# A minibinder against oligoribonuclease

This site asks one small protein to satisfy several kinds of chemistry. Exposed nonpolar side chains on a helix need covering, while acidic groups and a lysine-bearing loop nearby need partners or continued access to water. The target is oligoribonuclease from Candidatus Comchoanobacteraceae, and the binder has 65 residues. All structures and all effects of sequence changes described here are computed, not measured.

Target sequence: MSQEVLVWLDLEMTGLSEHDEIIEVACILTDMDYNQISDDFTRTVHVPLSKLEAMSDVCTQMHQASGLWEDVLKSTNDITRVERDLVTEITNTTSAGTVLYLAGNSIHVDRIFVKKQMPLLDKLLHYRMLDVTAVGMFLKNGFSLPNYIKSKSHRALDDIKESIGEVTHYHKWVVKGHAD

Starting binder: QNSPNFDFILSQLESGNEEAMREVAYFSSKDDDLREALKRLDKDKLKAYFEKHPDLGEELKELLQ

Folding the sequences together gives this model.
Amino acid sequence: MSQEVLVWLDLEMTGLSEHDEIIEVACILTDMDYNQISDDFTRTVHVPLSKLEAMSDVCTQMHQASGLWEDVLKSTNDITRVERDLVTEITNTTSAGTVLYLAGNSIHVDRIFVKKQMPLLDKLLHYRMLDVTAVGMFLKNGFSLPNYIKSKSHRALDDIKESIGEVTHYHKWVVKGHAD
Amino acid sequence: QNSPNFDFILSQLESGNEEAMREVAYFSSKDDDLREALKRLDKDKLKAYFEKHPDLGEELKELLQ
Repeated sequence: MSQEVLVWLDLEMTGLSEHDEIIEVACILTDMDYNQISDDFTRTVHVPLSKLEAMSDVCTQMHQASGLWEDVLKSTNDITRVERDLVTEITNTTSAGTVLYLAGNSIHVDRIFVKKQMPLLDKLLHYRMLDVTAVGMFLKNGFSLPNYIKSKSHRALDDIKESIGEVTHYHKWVVKGHAD
Repeated sequence: QNSPNFDFILSQLESGNEEAMREVAYFSSKDDDLREALKRLDKDKLKAYFEKHPDLGEELKELLQ
């Protein structure tokens, strides 16, 4: 049987429109039991100051508060270099023929940016995805799922760790309910 | 790392800024501090925003139920 791996991804962007750009990429690989099998991957992606200044007030507030604004200005990365580094990390961590599922919260939004701006990564990813937000919506509706309380996080790597914690919480709750 | 200015973000929602509403819906799916801040708002004010802006994302509306 081919190996299956979850590619936990979180992106930060200049905004949500089609012209907006990825400015942070974080990734962690796990097995299907949510055990981490790769090192943490995190990169910021440079854009010119004029691009950051064109962001909405909400995006500006979020990225300035998290420190991402300054890290983006200081970064020497472009998206092509970051993508190649990430693809290399994935291929070095997994065997040939491994099935790679994109995973995260509201991960379909991130997938849109991946398809446009990281096409080499997109070609590696299976079309099916694990969306933790969707799992939570399903379980909270009719199952009285206890809330998962995330720590304070405004950066992509921390958001991934919270997403993995969230799905692990849901999985433990479901298993506990069926162990009787 | 600093917290976002939630009072400022709320003021953008209070002004009826549709872009702010879409962005808050997205960020609240990933950011529990923002999600929790939204719950501490005057629910009657937030209900008025949703009546004014019926096309807001489902995640933001669900936080108020």

Each variant is built on the running best and compared with it. Target residues are labelled as such; all others belong to the binder.

## The scaffold and the helical face

The first replacement, E59->T, is in helix 5, where the glutamate has no lasting contact with the target. The predicted binding call is a gain, and T59 is carried forward. Threonine makes no contact either, so the interface does not explain the result.

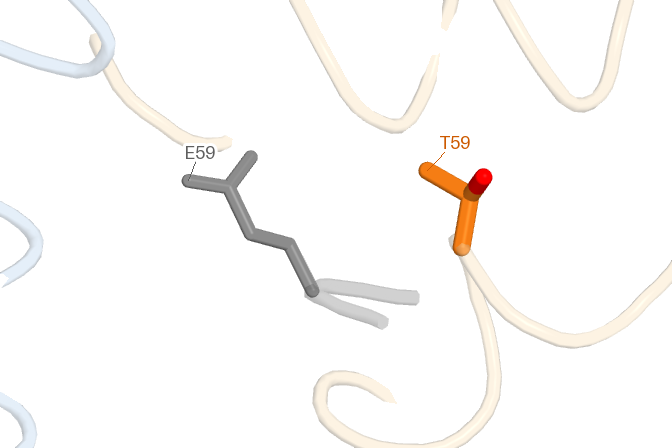
E59->T with the old binder laid onto the new pose and no target residue near enough to draw; close-ups show old side chains in gray, new ones in orange and target residues in blue. Only one of the repeated predictions is pictured each time, with dashes for its possible hydrogen bonds; the text goes by what most predictions agree on, which may be fewer bonds.

The next variant combines P4->A, E23->Q and V24->I. P4, in the N-terminal loop, lies against target M62, A65 and H154. In helix 2, E23 touches target L16 and C59 and hydrogen-bonds to target S56, while V24 meets target V58. With these replacements, the modelled complex is far weaker, and they are dropped. No reliable pose emerges. Losing the rigid proline, neutralizing E23 or crowding target V58 could each be responsible.

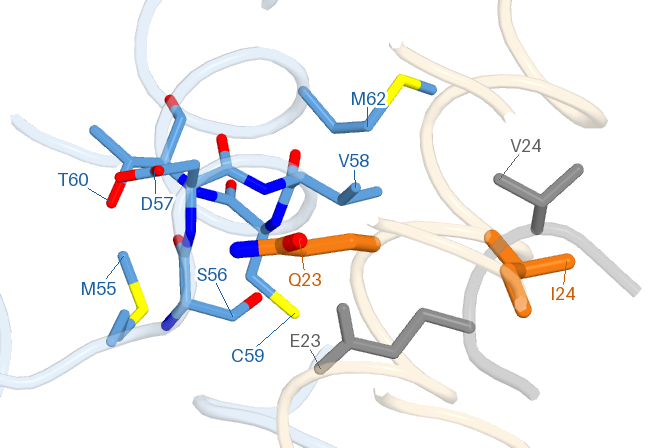
E23->Q and V24->I laid onto the earlier design's pose, beside target M55 through T60 and M62.

F6->Y, F8->V and E19->Q come together. In helix 1, F6 makes no regular contact and F8 rests on target D57 and Q61; E19, in helix 2, grazes target S56. Relative to the running best, predicted binding improves, and all three stay. V8 keeps the contact with target Q61, while Y6 and Q19 behave like their predecessors. P4 now also reaches target Q61, I9 meets target V58, and Q12 hydrogen-bonds to target D57. The smaller valine may let helix 1 settle closer, although its effect is not isolated.

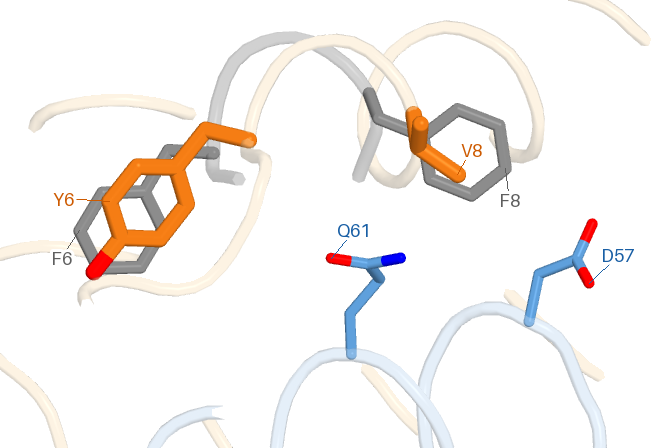
F8->V and F6->Y, with target D57 and Q61.

P4->I and I9->L alter two residues facing the same target helix: P4 covers target Q61, M62 and A65, and I9 touches target V58 and Q61. Predicted affinity goes down sharply, so neither is kept. The binder has no dependable placement. Both replacements are nonpolar, which suggests that shape or backbone constraint matters here beyond hydrophobicity.

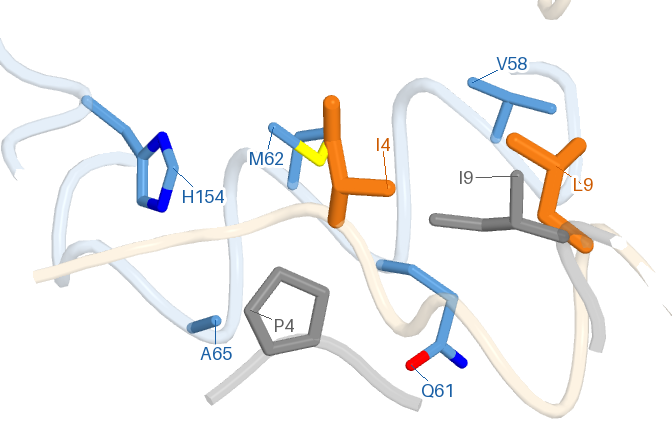
P4->I and I9->L laid onto the earlier design's pose, with target V58, Q61, M62, A65 and H154.

## Helix 2 and the acidic pocket

Y26->L, K30->Y and L41->F form the next variant. Y26 sits against target M13, L16 and V109 and hydrogen-bonds to the backbone of target L11. K30, in the loop after helix 2, forms salt bridges with target D10, E12 and D159; L41 has no regular contact. The bottom line is much poorer predicted binding, and the set is discarded. The pose is too uncertain to read. Leucine cannot supply the tyrosine's hydrogen bond, and a bulky neutral ring may fit poorly among the acids.

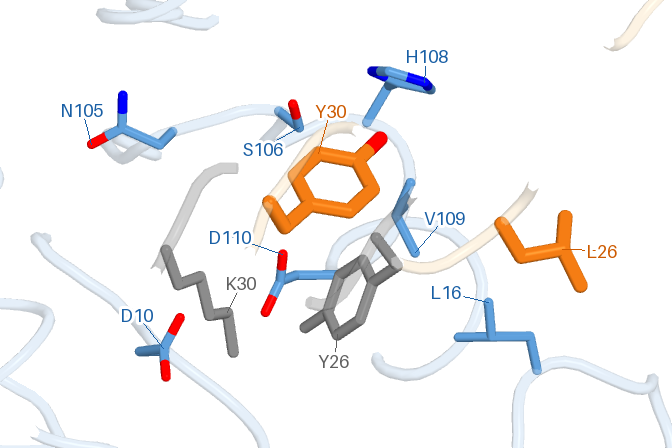
K30->Y and Y26->L laid onto the earlier design's pose, with target D10, L16, N105, S106, H108, V109 and D110.

K30->Y is also tried with V8->F and S15->K. K30 bridges the same three acids, V8 touches target Q61, and S15, in helix 1, has no steady partner. This variant is predicted to bind far more loosely and is set aside. Again no trustworthy pose results. Tyrosine at 30 is common to both variants and is therefore suspect, but the returning F8 may contribute.

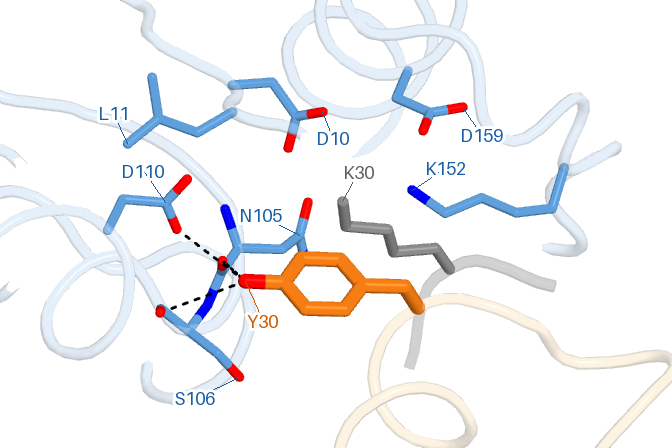
K30->Y, with target D10, L11, N105, S106, D110, K152 and D159.

S3->E, A25->I and S29->D change residues with little initial contact. S3 brushes target A65, A25 in helix 2 has no partner, and S29 in the following loop skims target S106 and K150. The computed call is a gain, and all three are adopted. D29 hydrogen-bonds to target S106 and makes a backbone hydrogen bond with target K150. E3 lightly touches target A65 and K152, and I25 remains unengaged. K30 loses its bridges to target E12 and D159 in this model. Acids near the target's lysines plausibly help, though no single replacement can be credited.

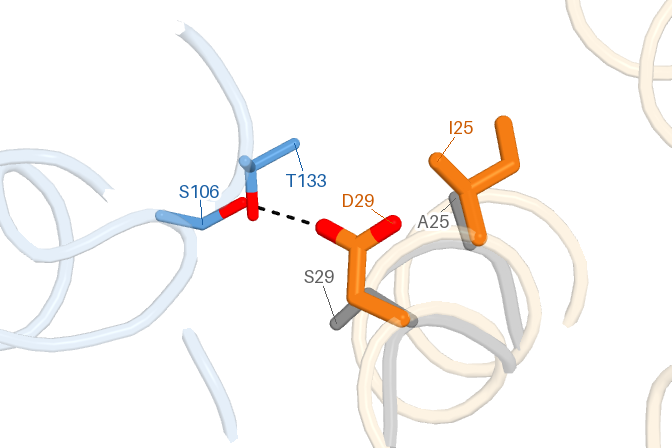
S29->D and A25->I, with target S106 and T133.

## Helix 1 and the N-terminal loop

L13->V shortens a helix 1 side chain that has no sustained target contact. With it, the modelled complex is tighter, and V13 joins the running best. Valine makes no contact either, and Q1 loses its touch on target S66. The contacts leave this gain unexplained.

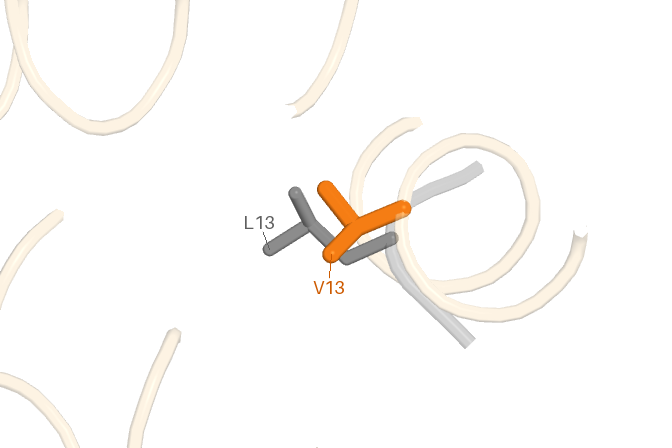
L13->V, with no target residue close enough to be drawn.

E3->S, V8->F and Y26->Q are tested together. E3 grazes target A65 and K152, V8 lies against target D57 and Q61, and Y26 covers target M13, L16 and V109. Predicted binding deteriorates greatly, and the running best stands. Q26 retains only target L16, and S3 only target A65. F8 touches the same residues as valine, and Q1 regains target S66. However, the contacts of P4 with target Q61, I9 with target V58 and Q12 with target D57 all vanish. These three arrived with V8, which supports the idea that phenylalanine holds helix 1 away. The lost ring at 26 may add to the damage.

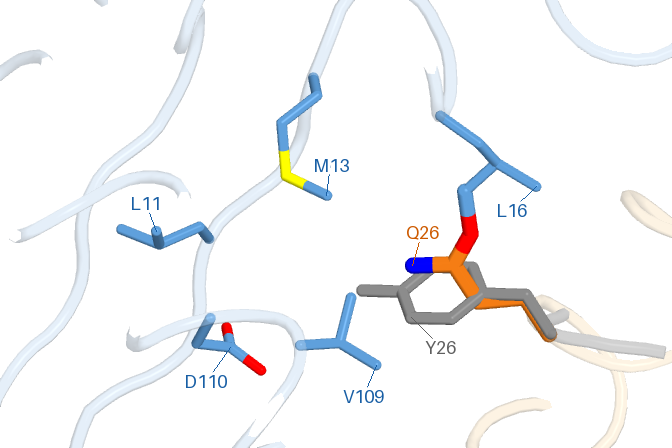
Y26->Q, with target L11, M13, L16, V109 and D110.

N2->R replaces a loop residue in slight contact with target A65. Predicted affinity stays about the same, and N2 is retained. R2 forms a backbone-to-backbone hydrogen bond with target A65. Asparagine makes that bond in the starting design, so the arginine side chain appears to add little.

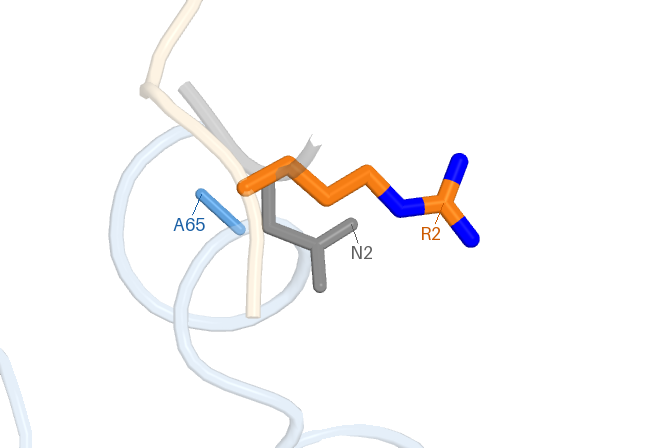
N2->R, with target A65.

## Helix 2, helix 3 and the loop between them

E3->Y, Y26->F and K30->R come next. E3 skims target A65 and K152, Y26 covers target M13, L16 and V109, and K30 is again modelled bridging target D10, E12 and D159. The net result is poorer predicted binding, and none is kept. F26 preserves the ring's contacts, while Y3 brushes only target A65. R30 bridges target D10 and D110 and hydrogen-bonds to the backbone of target N105. Keeping an aromatic ring and a positive charge is not enough here, though the cause could lie at any of the three positions.

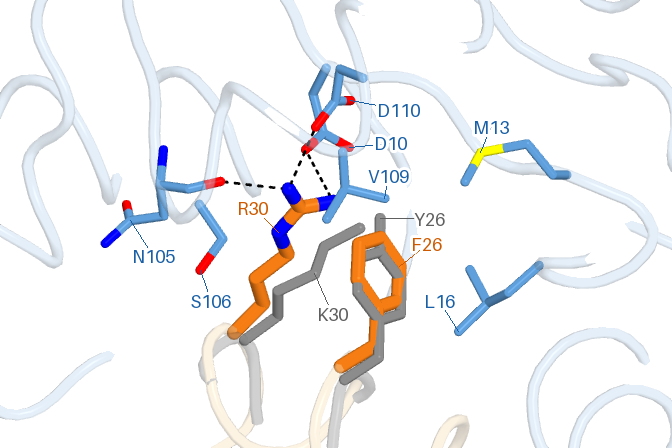
K30->R and Y26->F, with target D10, M13, L16, N105, S106, V109 and D110.

D33->G and L34->A trim helix 3, where D33 rests against target K152 and L34 has no regular target contact. The variant is expected to bind much more loosely and is dropped. G33 only grazes target K152. Contacts gained by Q1 with target S66, K30 with target D110 and D32 with target K150 do not compensate. Glycine may destabilize the helix, and alanine may weaken the binder's own packing.

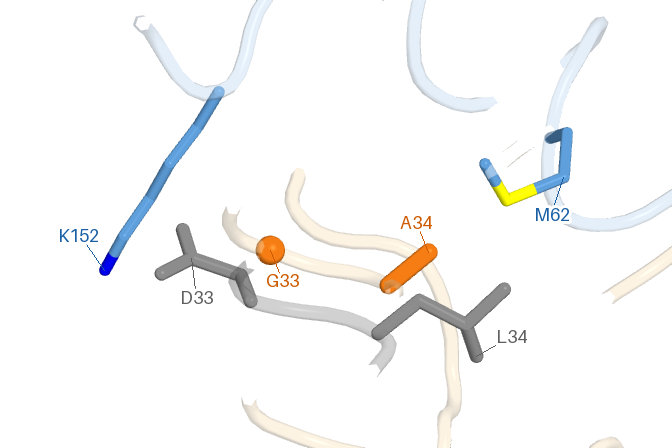
D33->G and L34->A, with target M62 and K152.

K30->G removes the side chain that bridges target D10, E12 and D159, while Y49->V changes a helix 4 residue with no lasting contact. The predicted call is a gain, and both are carried forward. G30 makes a backbone-to-backbone hydrogen bond with target K152, and D29 gains a salt bridge with target K150; V49 stays uninvolved. Y26 loses target M13, and the hydrogen bonds from D29 to target S106 and from D32 to the backbone of target K150 disappear.

Glycine may let the loop fit against the target's lysine-bearing loop while avoiding the cost of stripping water from charged groups. That would be consistent with the losses in variants carrying tyrosine or arginine here, but position 30 is never changed alone.

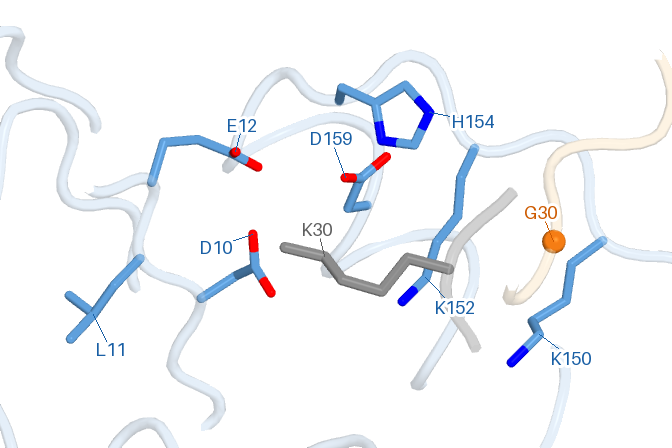
K30->G, with target D10, L11, E12, K150, K152, H154 and D159.

## The polar rim

Q19->L changes a helix 2 residue that just reaches target S56. When it is introduced, the modelled complex is weaker, so Q19 stays. Leucine makes the same marginal contact. A nonpolar group probably gains little at this exposed edge, where glutamine can interact with water.

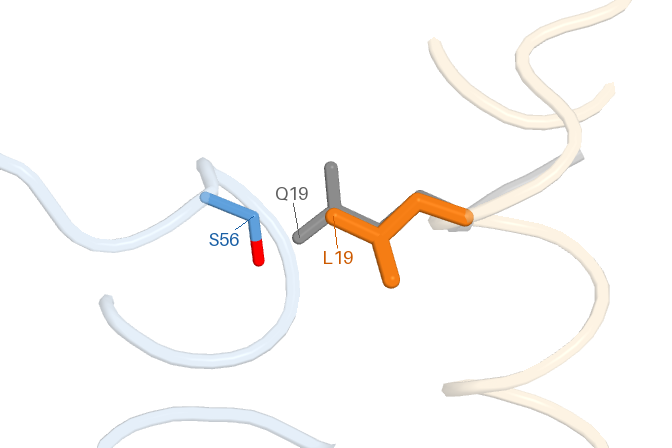
Q19->L, with target S56.

D31->Y replaces a loop residue that lies against target H154 and hydrogen-bonds to it. Relative to the running best, predicted binding deteriorates, and D31 is retained. Y31 touches target K152 and H154 and hydrogen-bonds to target D159, while Y26 regains target M13 and D33 regains target K152. But the hydrogen bond to target H154 is gone, as are F27's contact with that histidine, D29's salt bridge and G30's backbone bond. The larger ring seems to displace a well-fitted loop.

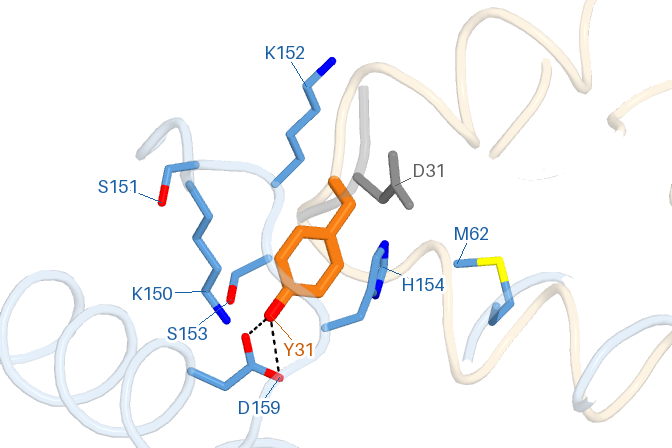
D31->Y, with target M62, K150, S151, K152, S153, H154 and D159.

## What the target wants

The best design overall carries S3->E, F6->Y, F8->V, L13->V, E19->Q, A25->I, S29->D, K30->G, Y49->V and E59->T. It is predicted to bind far better than the start, with a confidently modelled interface.

Final binder: QNEPNYDVILSQVESGNEQAMREVIYFSDGDDDLREALKRLDKDKLKAVFEKHPDLGETLKELLQ

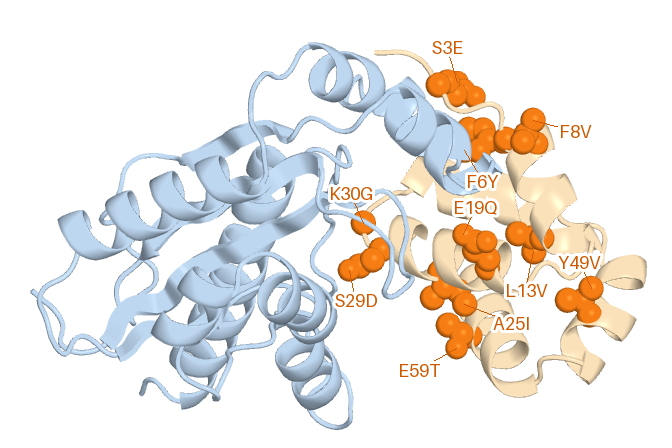
The final complex, with the target in pale blue, the binder in pale orange and side chains that differ from the start as orange spheres.

The predictions favor close nonpolar coverage of the target helix around V58, Q61 and M62, supplied by binder P4, a compact V8, I9, V24 and F27. F27 spans target V58, C59, M62, H63 and H154, although it is never varied. Y26 covers target L16, and every variant replacing it does worse, always alongside other replacements. Polar side chains secure the edge, with Q12 bonding to target D57 and E23 to target S56.

At the target's lysine-bearing loop, the predictions favor short acids flanking a glycine: D29 pairs with target K150, G30 bonds to the backbone of target K152, and D31 bonds to target H154. Salt bridges into the acidic pocket appear dispensable.

The clearest things to avoid are tyrosine at 31 and leucine at 19, each tested alone. Grouped replacements also argue against phenylalanine at 8, bulk at 30, loss of P4 and trimming of helix 3.